The target is a CBS domain-containing protein from Thermoprotei.

Target sequence: MGLEEGYDDVLVRDIMSSPPITTLPMTSVKEAAKIMLENRVGSLIVVNERNTLLGILTKTDIIREVVAKGLDPESVRVGDIMTRNPYYVYTDDSVERAASLMGEHNIGHLPVLDPETEKPVGIVTKTDIVKLAPNYINVIYSLKQEIDRRERLKRIRK

Starting minibinder: SEEEESEEEISEEELQEIIEEIVELLREYRKDGDEDIAEKIKKLLSKFSKKQLQEVIFALFASGLIKVLLKAIQ

All structures and binding effects here were computed, and none has been tested experimentally.

The first mutant combined I57Y, A62Y and G64H, and it was predicted to bind less favorably than the starting design, which remained the template. In binder helix 3, I57 had rested against target A133 and Y136, and A62 against target A99, while loop residue G64 only grazed target E96. The mutant could not be placed reliably. All three swaps added bulk, so crowding was a plausible cause.

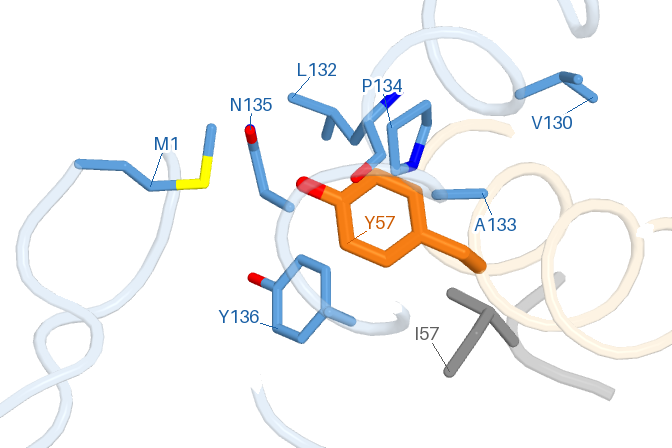
I57Y overlaid on the template's pose near target A133 and Y136, with the old side chain gray, the new one orange and target residues blue. Throughout, dashed lines are the polar contacts of just the one model drawn; the discussion ignores those that don't recur across predictions.

For L65N, in binder helix 4, the predicted change in binding was essentially nil. Leucine and asparagine both made only glancing contact with target E96, which probably explained why a polar replacement mattered so little. Binder L45 picked up a contact with target I140, but the swap was not kept.

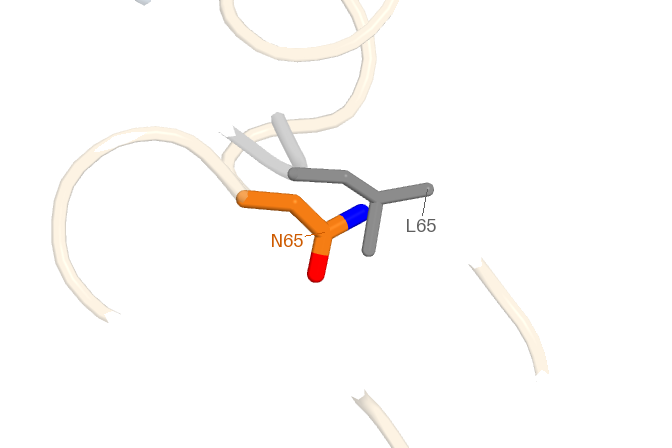
L65N, with no target residue near enough to be drawn.

With G64D, I66Y and L70F, the complex was expected to form less readily. In helix 4, I66 had lain against target E96 and Y136, with a backbone hydrogen bond to E96, and L70 had touched target Y7 and Y136. No dependable pose emerged, and the template stood. The rings may have fitted poorly, or the aspartate may have repelled target E96.

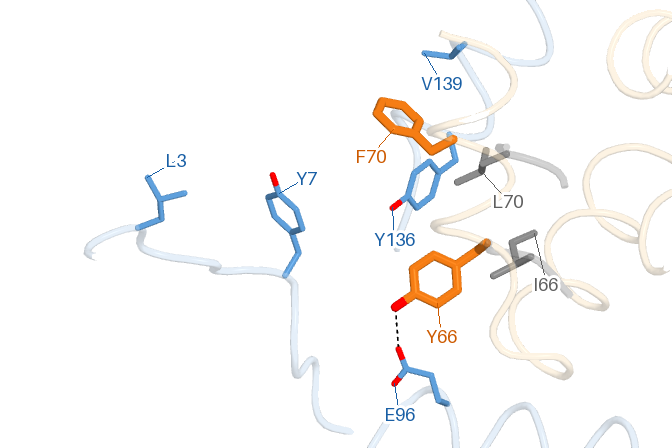
I66Y and L70F near target Y7, E96 and Y136.

The modelled effect of L53Y on binding was neutral. This helix 3 leucine had contacted target I137, and tyrosine kept that contact while also reaching target Y141. There seemed to be room for a ring, but touching more surface brought no clear benefit, so leucine stayed.

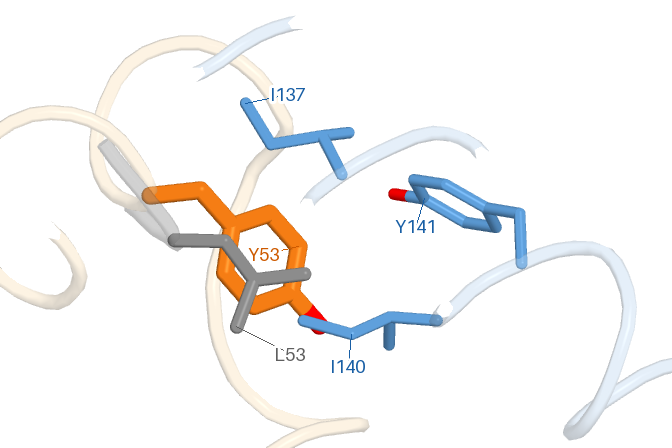
L53Y beside target I137, I140 and Y141.

Q54V and L70Q were evaluated together, and the prediction for binding was neutral. Binder position 54, in helix 3, traded target A133 for V130. Glutamine at 70 held on to target Y136 but lost Y7, and binder L45 gained target I140. Either both positions tolerated the change in polarity or their effects cancelled. Neither swap was carried forward.

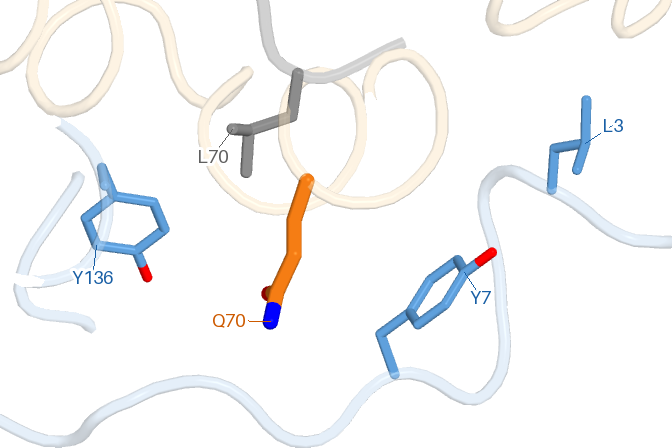
L70Q near target L3, Y7 and Y136.

When L70R was introduced alone, predicted binding improved, and this mutant became the template. Arginine still leaned on target Y136, though not on Y7. Elsewhere, binder L45 gained target I140 and binder F61 lost target Y136. Arginine can lay its long side chain along an aromatic ring while keeping its charge exposed, but glutamine had made much the same contacts, so these did not explain the gain.

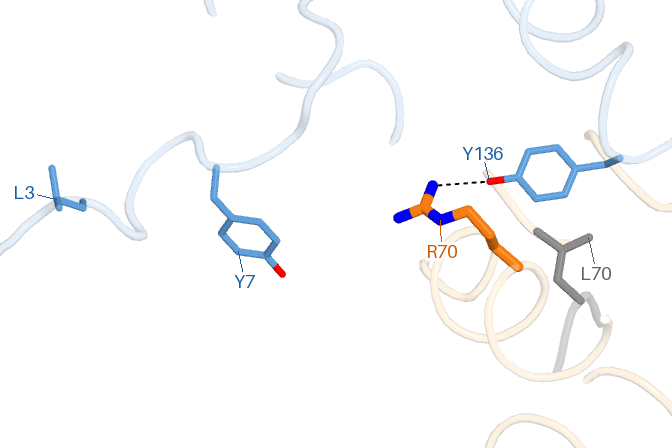
L70R near target L3, Y7 and Y136.

The mutant carrying F48G and F58M was computed to bind less favorably than the template and was dropped. F58, in helix 3, had nestled among target A99, M102, K126, I129 and V130, whereas loop residue F48 only brushed target K144. The new binding mode was uncertain. Methionine may have filled that largely nonpolar patch less well than a ring, or glycine may have loosened the loop.

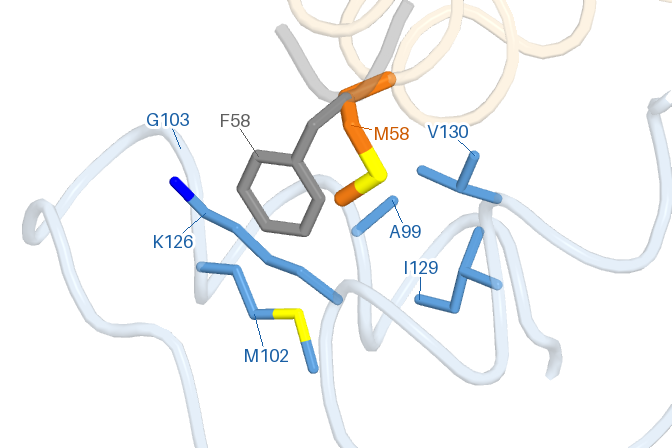
F58M among target A99, M102, K126, I129 and V130.

For L53H, G64Y and K67R together, the computed change in binding was a large decrease, and the template was retained. L53 had covered target I137 and I140. G64 lay at the fringe of target E96, and K67, in helix 4, skimmed target Y7, D8, D9 and E96. Without a trustworthy pose the cause stayed open, though a polar histidine against isoleucines and a bulky replacement for a loop glycine were both suspects.

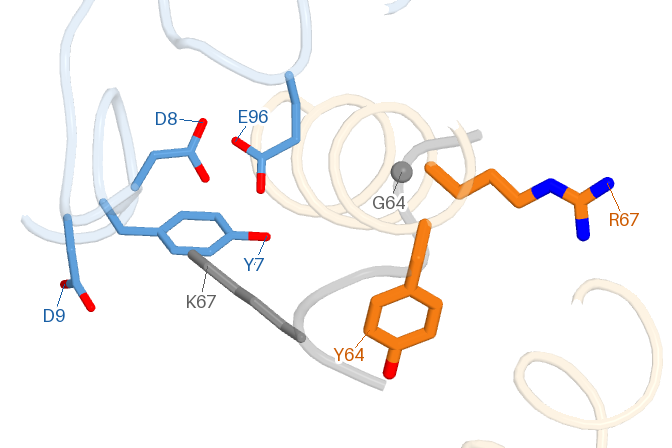
K67R and G64Y overlaid on the template's pose near target Y7, D8, D9 and E96.

With E2N and F61R, the complex was predicted to form more readily, and both swaps entered the template. F61, in helix 3, had contacted target V95, E96, I129 and L132. Arginine gave up V95 and I129, kept the others and formed a salt bridge with E96. Binder position 2, in a loop, had no lasting target contact before or after, so the new charge pair was the likelier explanation, although it was not tested alone.

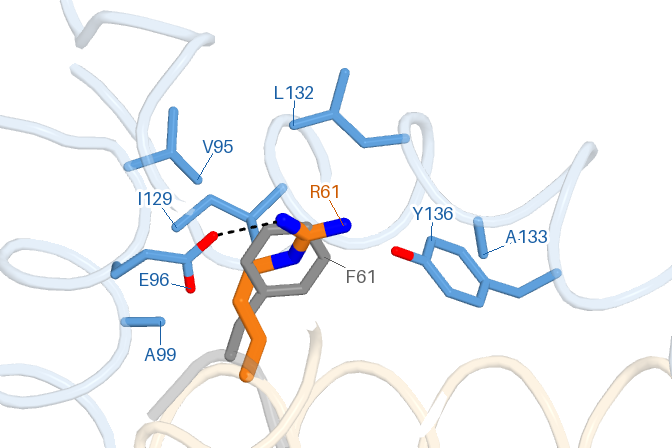
F61R near target V95, E96, I129 and L132.

The modelled effect of S46A with F58D on binding was strongly unfavorable, and the pair was discarded. S46, in helix 2, had touched target K144, and F58 had occupied the patch around target M102, I129 and V130. The mutant had no convincing placement. Burying a carboxylate among nonpolar side chains is costly, which made F58D the more probable cause despite the nearby target K126.

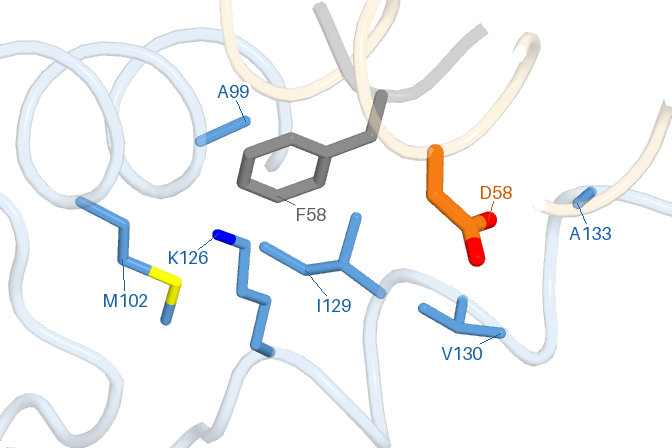
F58D among target A99, M102, K126, I129 and V130.

I57F, R61W and A62F were evaluated as a set, and the binding prediction was strongly unfavorable, leaving the template unchanged. I57 had met target A133 and Y136, R61 had paired with target E96, and A62 had faced target A99. The new contacts could not be established. Tryptophan cannot supply a salt bridge, and so many rings on one face of helix 3 may have prevented a close approach.

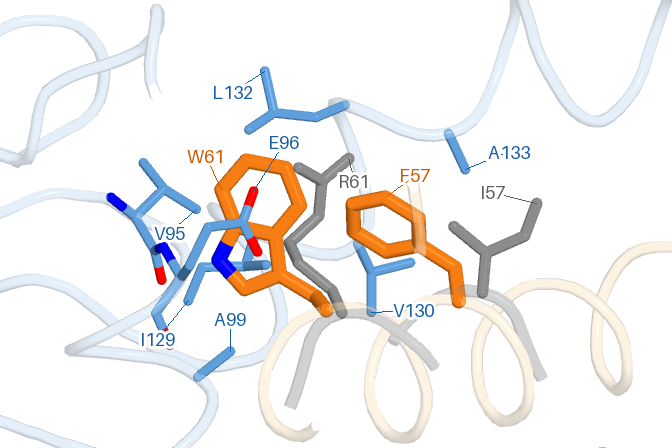
R61W and I57F overlaid on the template's pose near target E96, A99, L132 and A133.

When K42I, S46A and K50R were introduced, predicted binding improved greatly, making this the new template. In helix 2, K42 had reached only target L143, whereas isoleucine also met K144 and I147. Alanine at 46 kept serine's contact with target K144. In helix 3, arginine at 50 preserved lysine's packing against target I137 and Y141, adding a hydrogen bond to N138 and a backbone hydrogen bond to Y141. Binder E39 gained target I147 and binder I73 gained target Y136, while binder L53 lost target I140. Both the broader nonpolar packing and the hydrogen bonds could have contributed.

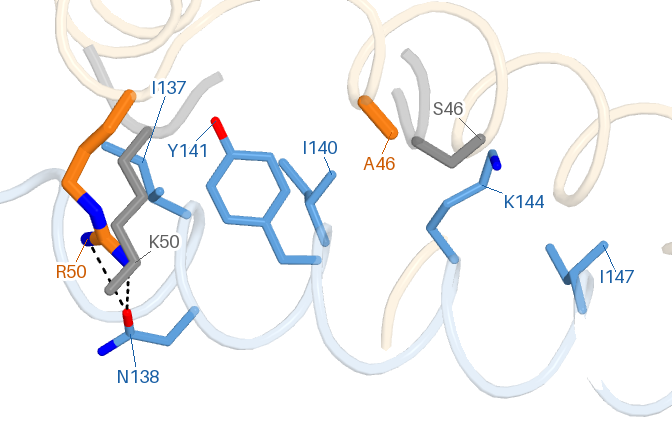
K50R and S46A near target I137, N138, Y141 and K144.

The D32T, A59Q and I73L mutant was predicted to bind more favorably than the template and replaced it. Binder positions 32 (helix 1) and 59 (helix 3) made no persistent target contact in either form. At 73, in helix 4, leucine kept target V139, I140 and L143 and exchanged Y136 for L3, while binder I66 gained target D8. Leucine's different branching may have suited this nonpolar surface, though indirect effects of the other swaps could not be excluded.

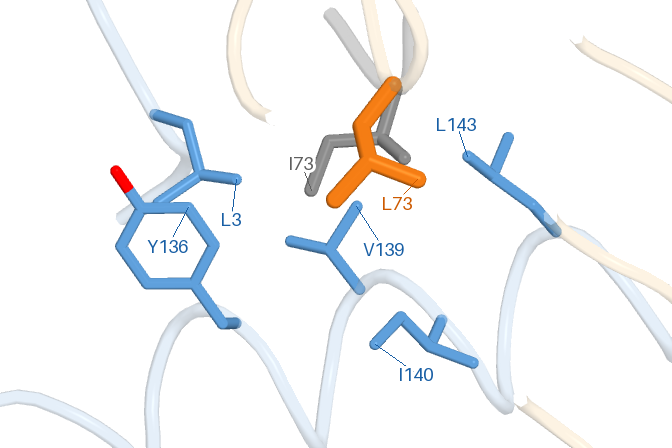
I73L among target L3, Y136, V139, I140 and L143.

For L45S with R50F, the predicted change in binding was a steep drop, so neither was kept. L45, in helix 2, had rested on target I140, and R50 had hydrogen-bonded to target N138 and Y141. Modelling gave no reliable arrangement for the mutant. Serine offers little nonpolar surface and a phenyl ring lacks arginine's hydrogen bond donors, so either loss could have mattered.

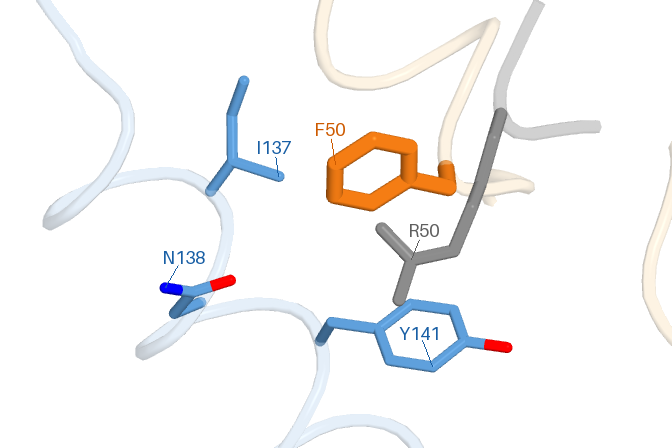
R50F beside target I137, N138 and Y141.

With I66W, the complex was expected to form about as readily as before. Tryptophan stayed against target E96 and Y136 and made a hydrogen bond to E96, but lost isoleucine's contact with target D8. Meanwhile binder I57 lost target Y136, and binder R61 lost its contact with target A99 and a salt bridge it had by then formed with target D8. The new bond was apparently offset by these losses, and isoleucine stayed.

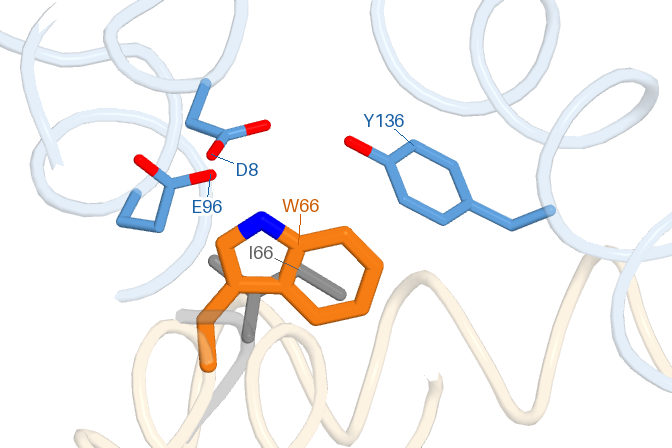
I66W near target D8, E96 and Y136.

The computed effect of I42R, K43E and R50N on binding was highly unfavorable, and the template stood. Arginine at 42 retained only target L143. K43, in helix 2, had touched target K144 and formed a salt bridge with target E151, whereas glutamate merely grazed target I147. Asparagine at 50 kept target I137 but lost Y141 and the hydrogen bond to N138. Binder F48 also lost its backbone hydrogen bond to target Y141. Packing, charge pairing and hydrogen bonding all suffered together, so no single swap could be blamed.

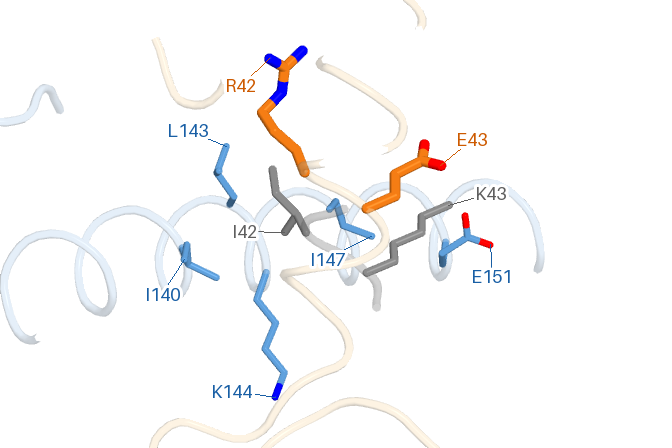
I42R and K43E near target L143, K144, I147 and E151.

R70I was evaluated alone, and the prediction for binding was strongly unfavorable, so arginine stayed. In this template R70 lay against target L3 and Y136 and formed a salt bridge with target D8. Isoleucine kept only Y136, and binder R61 and I66 lost their hold on target D8 too. Together with L70R, this suggested that the position benefited from reach and positive charge beyond simple nonpolar contact.

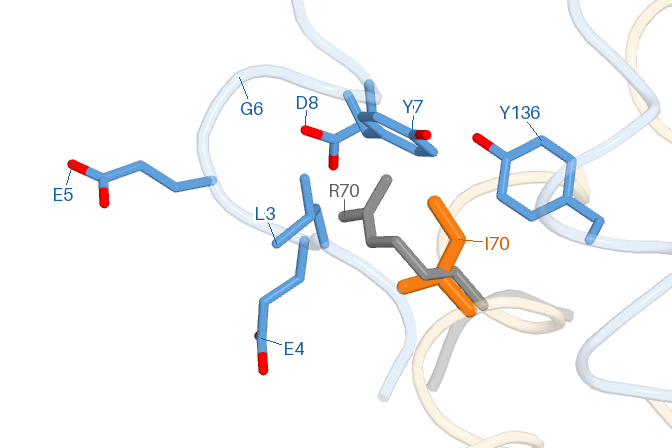
R70I near target L3, Y7, D8 and Y136.

When F58N, R61N and Q74R were introduced, predicted binding weakened sharply, and the mutant was set aside. F58 had filled the patch around target I129, R61 had bridged to target D8 and E96, and the terminal Q74 had hydrogen-bonded to the backbone of target L3. The mutant's pose was unresolved, but short, neutral asparagines seemed unlikely to replace either a large ring or a long cation.

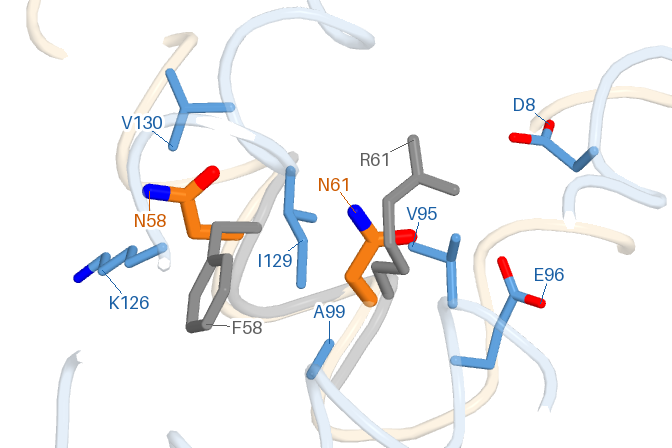
R61N and F58N overlaid on the template's pose near target D8, E96, I129 and V130.

The E3Q and I42K mutant was predicted to bind far less favorably than the template and was not adopted. Binder position 3, in a loop, had no stable target contact either way. Lysine at 42 kept target L143 but lost K144 and I147. Binder E39 lost its contact with target I147 and its salt bridge to target R150, although it also moved away from the like-charged target E151. As with I42R, a positive side chain near target K144 appeared to serve less well than a compact nonpolar one.

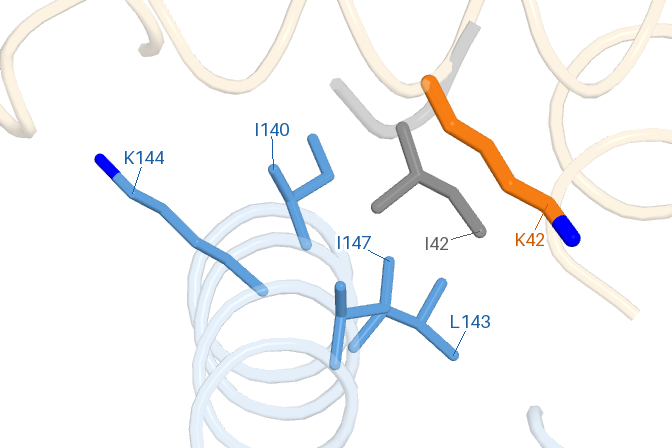
I42K near target I140, L143, K144 and I147.

The best design overall carried E2N, D32T, K42I, S46A, K50R, A59Q, F61R, L70R and I73L. It was predicted to bind far better than the starting design, with a confidently modelled interface.

Final sequence: SNEEESEEEISEEELQEIIEEIVELLREYRKTGDEDIAEKIIKLLAKFSRKQLQEVIFQLRASGLIKVLRKALQ

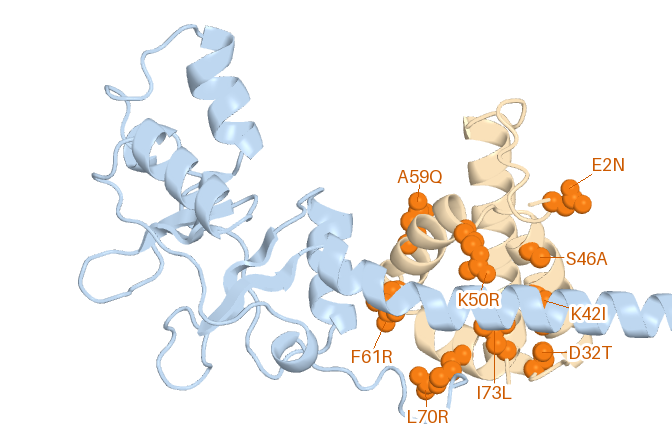
The whole final complex, with the target pale blue, the binder pale orange and side chains that differ from the start as orange spheres.

For this target, the predictions favored a nonpolar core bordered by long, positively charged side chains. In the core, binder F58 supplied a ring for the patch around target M102, I129 and V130, and I57 and the small A62 fitted against target A133 and A99, respectively. Aliphatic side chains at binder 42, 45, 53 and 73 covered the target's helical surface from I137 to I147. At the border, the models preferred arginines at binder 61 and 70, facing the acidic patch of target D8 and E96, and at 50, hydrogen-bonding to target N138 and Y141. Binder K43 paired with target E151. The evidence was cleanest for R70, since most other swaps came in groups.

The predictions argued against mutants that replaced F58, put a positive charge at 42, removed those arginines or loaded several bulky rings onto helix 3 or 4. Asparagine at 65, tyrosine at 53 and tryptophan at 66 were each tolerated, but offered no expected gain in binding.